# A nanobody interface with ribosomal protein uL14

The starting design is a 116-residue nanobody that lies against its target with all three complementarity-determining regions (CDRs) and one face of its framework. The target is the large ribosomal subunit protein uL14x/uL14z/uL14y from rosids. All structures and outcomes here are computational predictions, and none comes from an assay.

Target sequence: MSKRGRGGTSGNKFRMSLGLPVAATVNCADNTGAKNLYIISVKGIKGRLNRLPSACVGDMVMATVKKGKPDLRKKVLPAVIVRQRKPWRRKDGVFMYFEDNAGVIVNPKGEMKGSAITGPIGKECADLWPRIASAANAIV

Starting nanobody sequence: EVQLVESGGGLVQPGRSLTLSCAASGFTSSTTLLGWYRQAPGKQRELVAAIIEDGILYADSVKGRFTISRDNAKNSIYLQMNSLRPEDTALYYCAAGLRRKGSPYWGQGTQVTVSS

The two are predicted to dock like this:
């Protein structure tokens, strides 16, 4: 639960609920041929040291493909989380959640390997990753 | 109940070797990941080495120096750490991911300190 009007400080102290630890499996929402992604590690967003090994929408992770095209398997690939089931509160007080957990495969610079995303992405992801935002059909 | 108990940590001089052990018990399903992670003060917990269904993974910083292995008969995993450097100083955790479980189990950690 988050408080409104956090002592007059800016909303930059607001934190998202972390829903995706190491060993979690998420859907792959891009069109690379990967069906899912298995999280091996969570990479910090610039300036966010001491992150626990759990991710939320907008975080980059290192993952492997458990189901999908054989040429994508047996590799550790960067991916960005675009949807999460665990609810989080936005600055306007609305609680958000998605019906699944999903990620898209990227290179280390955040450029997508695929060209399209199935389903919506969270605004928090779109704000951090312009290349992902441009491939999204819906940003919620 | 799943339990992971690390051992083998200690204080060592640069260039020396150390072997970490993790005794595991209580698995209720097959493992999808067995591995070692480390966390230095003020830093993120990071992957060191892991055995996954598709093979063995190493962090770039430890390739060629560290070797992960598993002994299924003893239900244990090991991390052989050679040519240790001061930057390897960290609390080392054993981790286990199980099929159909969405989060890992963690041990309590064993401290490795590399200094002159």
């Amino acid at each position: 639960m988050s408080k409104r009007g956090r002592g007059g400080t800016s909303g930059n102290k607001f934190r998202m609920s972390l829903g995706l630890p190491v060993a979690a499996t998420v859907n792959c929402a891009d069109n690379t041929g990967a069906k899912n992604l298995y999280i091996i590690s969570v990479k910090g967003i610039k300036g966010r040291l001491n992150r626990l090994p759990s991710a939320c929408v907008g975080d980059m992770v290192m993952a492997t493909v458990k189901k999908g095209k054989p040429d994508l398997r047996k590799k550790v690939l960067p991916a960005v989380i675009v949807r999460q089931r665990k609810p989080w509160r936005r600055k306007d007080g609305v609680f958000m959640y998605f019906e699944d957990n999903a990620g898209v495969i990227v290179n280390p610079k955040g450029e997508m390997k695929g060209s399209a995303i199935t389903g919506p992405i969270g605004k928090e992801c779109a704000d951090l990753w312009p290349r992902i935002a441009s491939a999204a059909n819906a940003i919620v | 109940e799943v339990q992971l108990v690390e051992s083998g940590g200690g204080l060592v001089q640069p260039g020396r070797s150390l072997t970490l052990s993790c005794a595991a018990s209580g698995f209720t399903s097959s493992t999808t990941l067995l591995g070692w992670y480390r966390q230095a003060p003020g830093k993120q917990r990071e992957l060191v080495a892991a055995i996954i269904e598709d093979g063995i993974l190493y962090a770039d910083s430890v390739k060629g120096r560290f070797t992960i292995s598993r002994d299924n008969a003893k239900n244990s995993i090991y991390l052989q750490m050679n040519s240790l450097r001061p930057e390897d100083t960290a609390l080392y955790y054993c981790a286990a991911g199980l099929r159909r479980k969405g989060s890992p189990y963690w041990g309590q950690g064993t401290q490795v300190t590399v200094s002159s």

Residues are numbered sequentially along each chain, without an antibody numbering scheme. In CDR1, binder T32 and L33 meet Y38 on a target strand. In CDR2, binder E53 and D54 form salt bridges with target K66 and R73, respectively, while binder L57 rests on target I40 and V76. In CDR3, binder S103 and P104 cover the target segment from P21 to A23. Framework residues Y37, Q44, R45, L47 and W106 extend the binder's footprint as far as target P53.

Each variant is made from, and compared with, the best design so far, called the parent sequence.

## The CDR loops around target Y38 and I40

The first variant combines G97W and S103F in CDR3. Binder G97 only grazes target A23 and Y38, and binder S103 lies against target P21. The pair is predicted to be strongly unfavorable for binding, and the parent sequence is kept. The variant cannot be placed reliably on the target, so its contacts are unknown. The large aromatic rings may crowd the interface, although either mutation could be responsible.

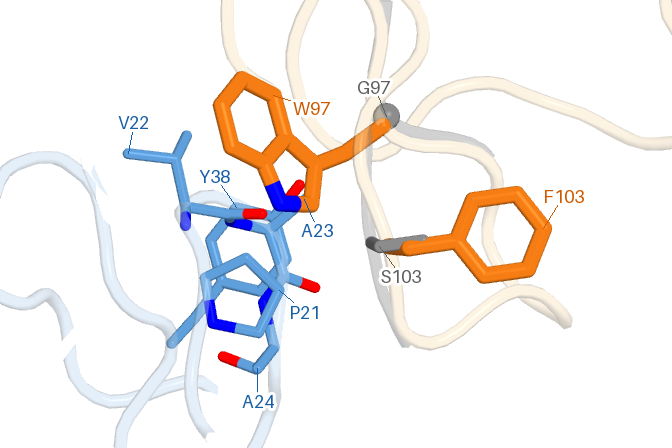
G97W and S103F, with the variant laid onto the earlier pose near target P21, A23 and Y38, showing old side chains in gray, new ones in orange and target residues in blue. Each close-up shows one of several predicted models, with close polar atoms joined by dashes; some don't hold up in repeat predictions, and the text doesn't count them.

The next variant pairs T32I in CDR1 with G55I in CDR2. Binder T32 touches target Y38 and hydrogen bonds to it, whereas binder G55 has no consistent partner. For this variant, the predicted strength of binding grows, and both mutations enter the parent sequence.

Binder I32 gives up the hydrogen bond but stays against the ring, and binder I55 reaches target K74 and K75. Lysine has a long hydrocarbon stem, which plausibly suits an isoleucine neighbor. Elsewhere, binder I52 meets target I40, binder L47 moves from target I40 to S41, and the backbone of binder L98 hydrogen bonds to target Y38. Binder D54 loses its salt bridge, and binder Q44 its hydrogen bond to the backbone of target G44. The gain cannot be assigned to either mutation alone.

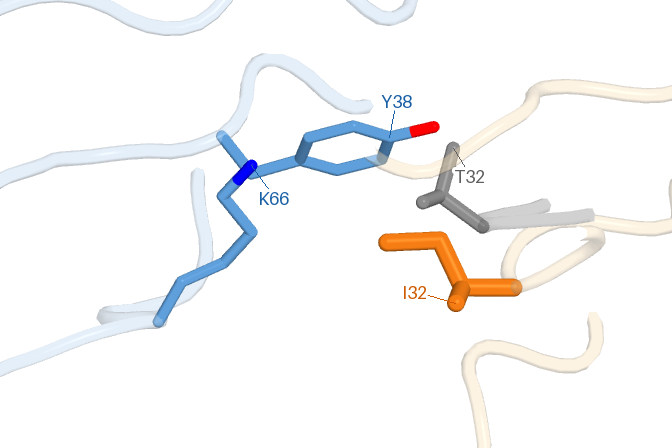
T32I beside target Y38 and K66.

I52L and I55V exchange aliphatic side chains in CDR2, where the binder's isoleucines rest on target I40 and on target K74 and K75, respectively. Given these mutations, modelled binding drops sharply, and neither is retained. Binder L52 touches target Y38, I40 and T64, but the shorter V55 scarcely reaches target K74. Lost reach at position 55 or altered branching at position 52 could explain the result. Chemically conservative mutations can still change the fit considerably.

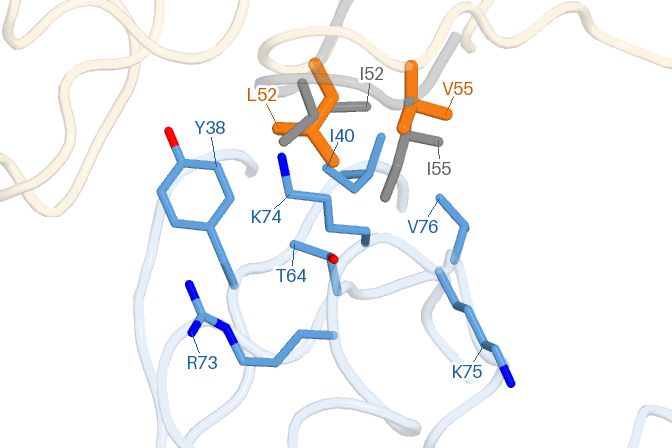
I52L and I55V with target Y38, I40, T64, K74 and K75.

L57Y places an aromatic ring in CDR2, where the leucine contacts target I40 and V76. The calculation suggests better binding to the target, and Y57 joins the parent sequence. The tyrosine lies against target V76, while binder L47 regains contact with target I40. A broad ring may cover this nonpolar patch more effectively, though the contacts alone do not establish why it helps.

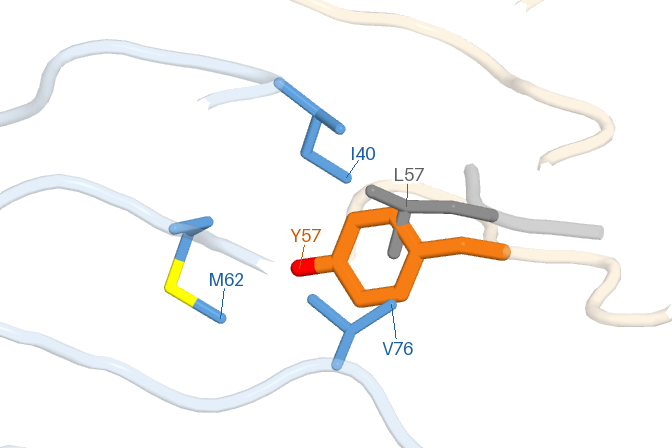
L57Y near target I40, M62 and V76.

G97L adds a side chain to the CDR3 glycine that lightly brushes target A23 and Y38. It leaves the nanobody a much weaker predicted binder, so glycine stays. The leucine does settle against both target residues, and binder D54 gains a salt bridge to target K74. However, binder L33, S103 and P104 lose their respective contacts with target Y38, P21 and V22. Glycine probably lets these neighbors sit close to the target, which would also fit the variant containing G97W.

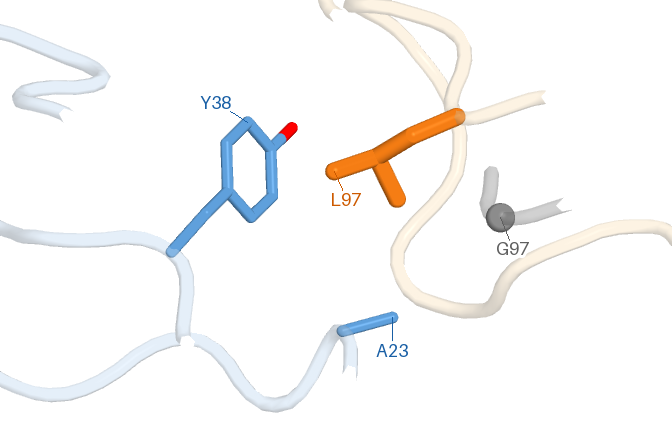
G97L beside target A23 and Y38.

Y57V and L98K alter CDR2 and CDR3 together. Binder Y57 covers target V76, and binder L98 hydrogen bonds through its backbone to target Y38. This variant is expected to bind far more weakly than the parent sequence and is discarded. No dependable binding arrangement emerges. Removing the ring may uncover the nonpolar patch, and the new charge may disturb CDR3, but these effects cannot be separated.

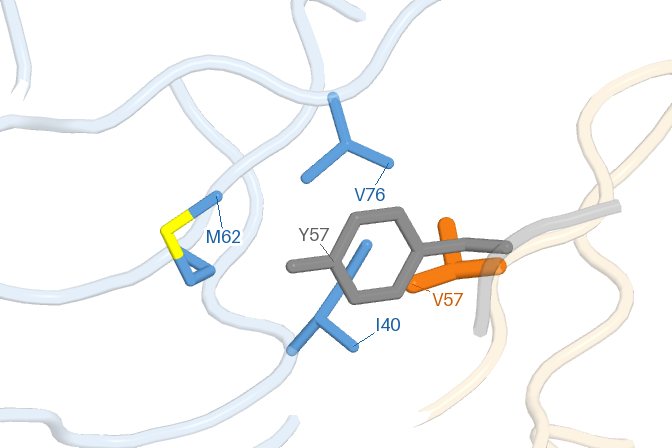
Y57V near target I40, M62 and V76.

L33T puts a small polar residue in CDR1, where the leucine leans on target Y38. The mutation is computed to be highly unfavorable for binding, and leucine is retained. Threonine hydrogen bonds to target Y38, and binder Y57 gains contact with target I40, but the backbone hydrogen bond from binder L98 disappears. The new polar interaction apparently cannot make up for that bond and the leucine's nonpolar cover of the ring.

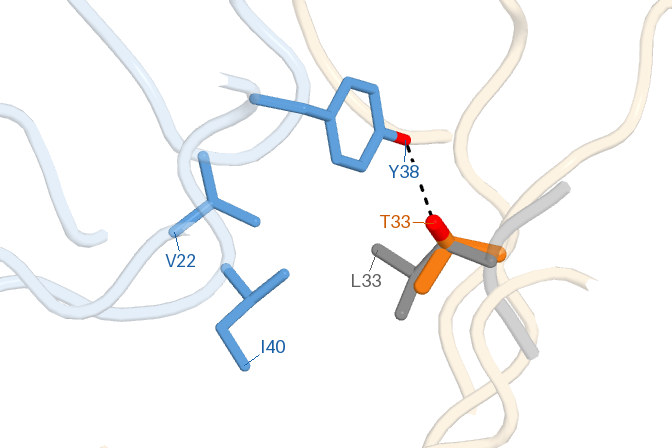
L33T with target V22, Y38 and I40.

## The surface from target P21 to K66

L98F and S103D both lie in CDR3, where binder L98 makes its backbone hydrogen bond to target Y38 and binder S103 touches target P21. For this variant, the predicted strength of binding shrinks, and the parent sequence stands. Binder F98 only skims target Y38, and binder D103 is similarly loose against target P21 and V22. New contacts from binder I52, D54 and I55 to target Y38, K74 and T64, respectively, do not compensate. The ring may shift the loop, or the carboxylate may be poorly suited to its nonpolar surroundings.

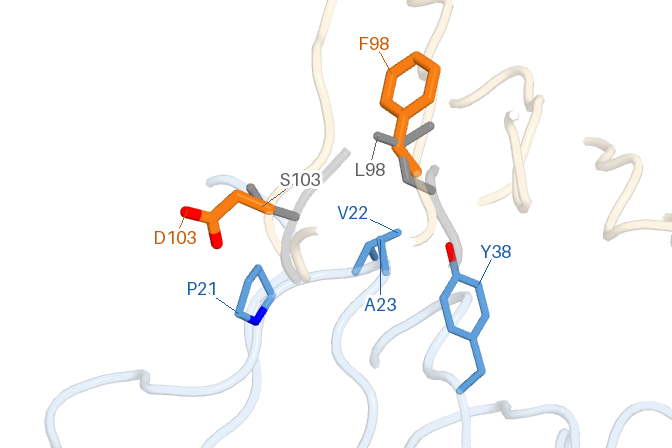
S103D and L98F near target P21, V22, A23 and Y38.

R99D and G102N change CDR3 residues with only glancing contacts: R99 with target T25, Y38 and K66, and G102 with target P21 through A24. Given both mutations, modelled binding stays about level, and they are not carried forward. Binder D99 forms a salt bridge and a backbone hydrogen bond with target K66, while binder N102 rests on target A24. The cost of removing water from these polar groups may offset their new interactions.

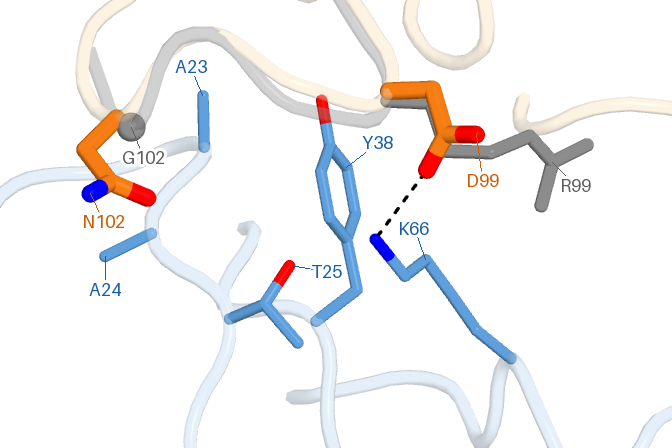
G102N and R99D with target A24, T25, Y38 and K66.

E53Y and L98Q replace the CDR2 glutamate paired with target K66 and the CDR3 leucine whose backbone bonds to target Y38. The calculation suggests much poorer binding, and the variant is set aside. Binder Q98 preserves the backbone bond, whereas binder Y53 makes little contact with target K66. Loss of the salt bridge is a plausible cause, although the glutamine may carry its own cost.

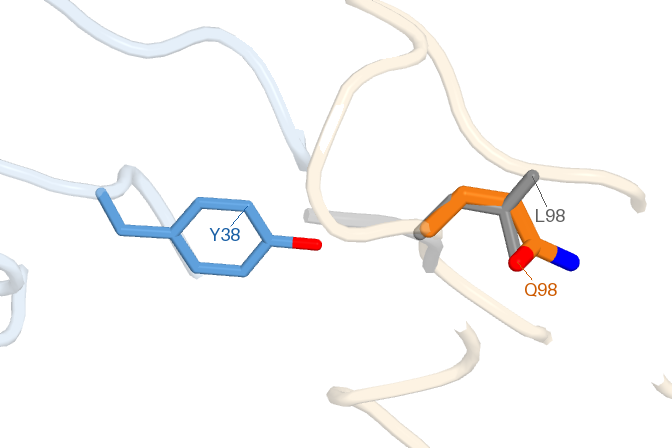
L98Q beside target Y38.

S103V substitutes a small, branched nonpolar residue for the serine against target P21. It leaves the nanobody about as good a predicted binder as before, and the parent sequence keeps serine. Valine contacts the same proline, which suggests that the serine hydroxyl is dispensable and that either compact side chain fits.

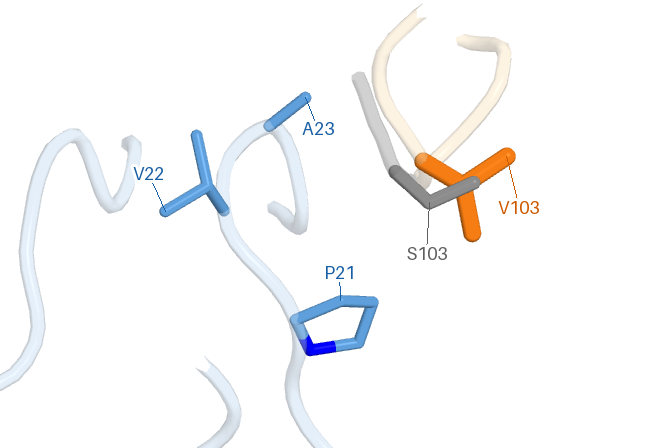
S103V near target P21, V22 and A23.

## The CDR2 patch and the base of CDR3

I55E introduces a negative charge where the binder's isoleucine lies along target K74 and K75. As a variant of the parent sequence, it is predicted to be a far weaker binder and is not adopted. The glutamate touches target K74 without forming a salt bridge and no longer engages target K75. Binder S103 also loses contact with target P21. Despite the nearby positive charges, this position seems to favor nonpolar contact with the lysine stems.

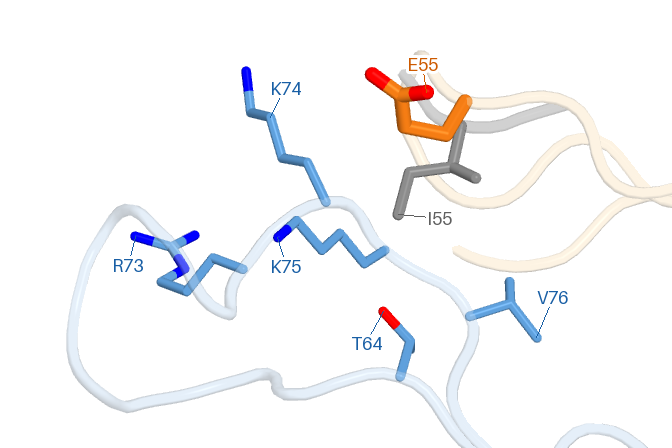
I55E with target T64, R73, K74, K75 and V76.

P104L replaces the CDR3 proline seated on target V22 and A23. The mutation is predicted to be unfavorable for binding, so proline remains. The nanobody adopts a different pose, with its L104 against target N50, R51 and L52 and a hydrogen bond joining the backbones of binder L104 and target N50. Proline's compact ring and restricted backbone probably help to hold the original arrangement.

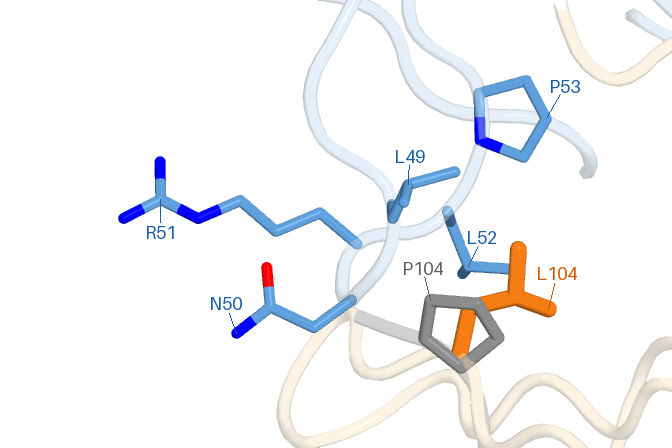
P104L near target N50, R51 and L52, with the old binder laid onto the new pose.

I55T and Y57E make CDR2 more polar, replacing the isoleucine on target K74 and K75 and the tyrosine on target V76. For this variant, the computed strength of binding shrinks greatly, and neither mutation is kept. Its placement is too uncertain for contacts to be assigned. The result is consistent with a need for substantial nonpolar surface here, without showing which mutation matters more.

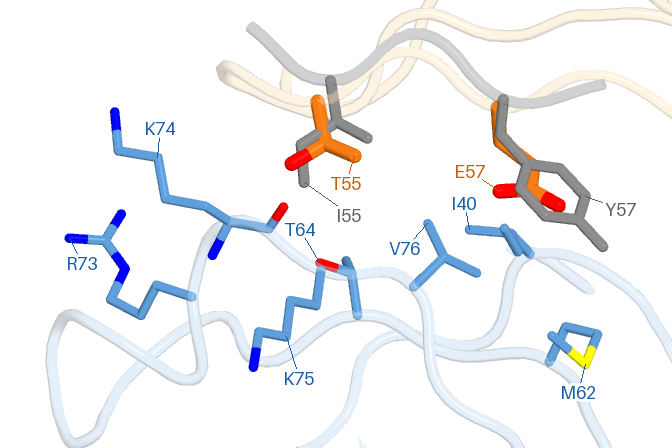
I55T and Y57E with target I40, M62, K74, K75 and V76.

I52L and E53V change adjacent CDR2 residues, the first resting on target I40 and the second paired with target K66. Given these mutations, predicted binding drops, and the parent sequence is unchanged. Binder L52 only brushes target I40 and T64, and binder V53 has no lasting contact. Binder D54 gains a salt bridge to target K74, but binder W106 separates from target P53. Both looser packing and the missing charge at position 53 may contribute, since neither mutation is examined alone.

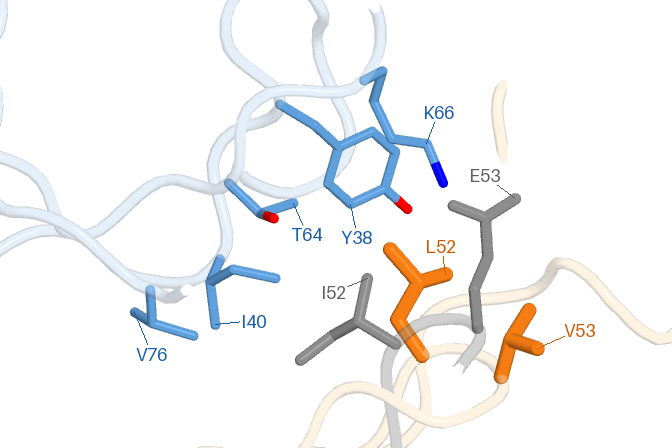
I52L and E53V near target Y38, I40, T64 and K66.

P104V puts a side chain smaller than leucine in place of the proline on target V22 and A23. It leaves the nanobody a much weaker binder in the model and is not retained. Like leucine, valine contacts target N50, R51 and L52, with a backbone-to-backbone hydrogen bond to target N50. Binder Y57 gains contact with target I40, while binder S103 leaves target P21. Because valine is close to proline in size, the ring's shape and backbone constraint probably matter more than bulk.

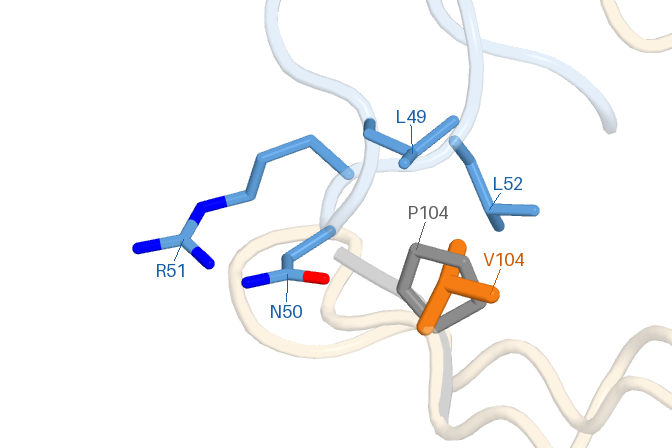
P104V near target N50, R51 and L52, with the old binder laid onto the new pose.

## The interface as a whole

The best design carries T32I, G55I and L57Y. It is predicted to bind far better than the starting design, and its interface is modelled with confidence.

Final nanobody sequence: EVQLVESGGGLVQPGRSLTLSCAASGFTSSTILLGWYRQAPGKQRELVAAIIEDIIYYADSVKGRFTISRDNAKNSIYLQMNSLRPEDTALYYCAAGLRRKGSPYWGQGTQVTVSS

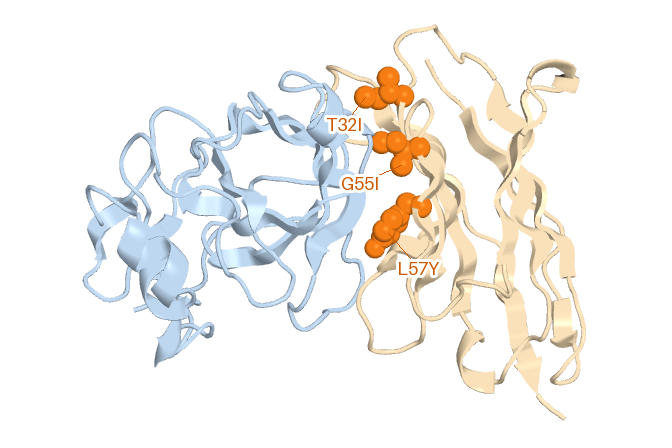
The whole final complex, with the target in pale blue, the binder in pale orange and the side chains changed by T32I, G55I and L57Y as orange spheres.

The predictions favor a binder that covers target Y38 with nonpolar side chains, here I32 and L33, supported by a backbone hydrogen bond from binder position 98. In CDR2, they favor isoleucine at 55 along target K74 and K75, and tyrosine at 57 over target V76. Binder I52 on target I40 and acidic binder E53 opposite target K66 also appear worth preserving, although the evidence for them, as for I32, comes from paired mutations. The binder's framework contacts through Y37, Q44, R45, L47 and W106 complete the interface but are untested by mutation.

In CDR3, the predictions favor glycine at 97 and proline at 104, with either serine or valine at 103. They disfavor bulk at binder position 97, a small polar residue at 33, a negative charge at 55 and aliphatic replacements for the proline. On this target, an added hydrogen bond or salt bridge does not by itself improve predicted binding, and the favored designs keep close nonpolar contact across the loops.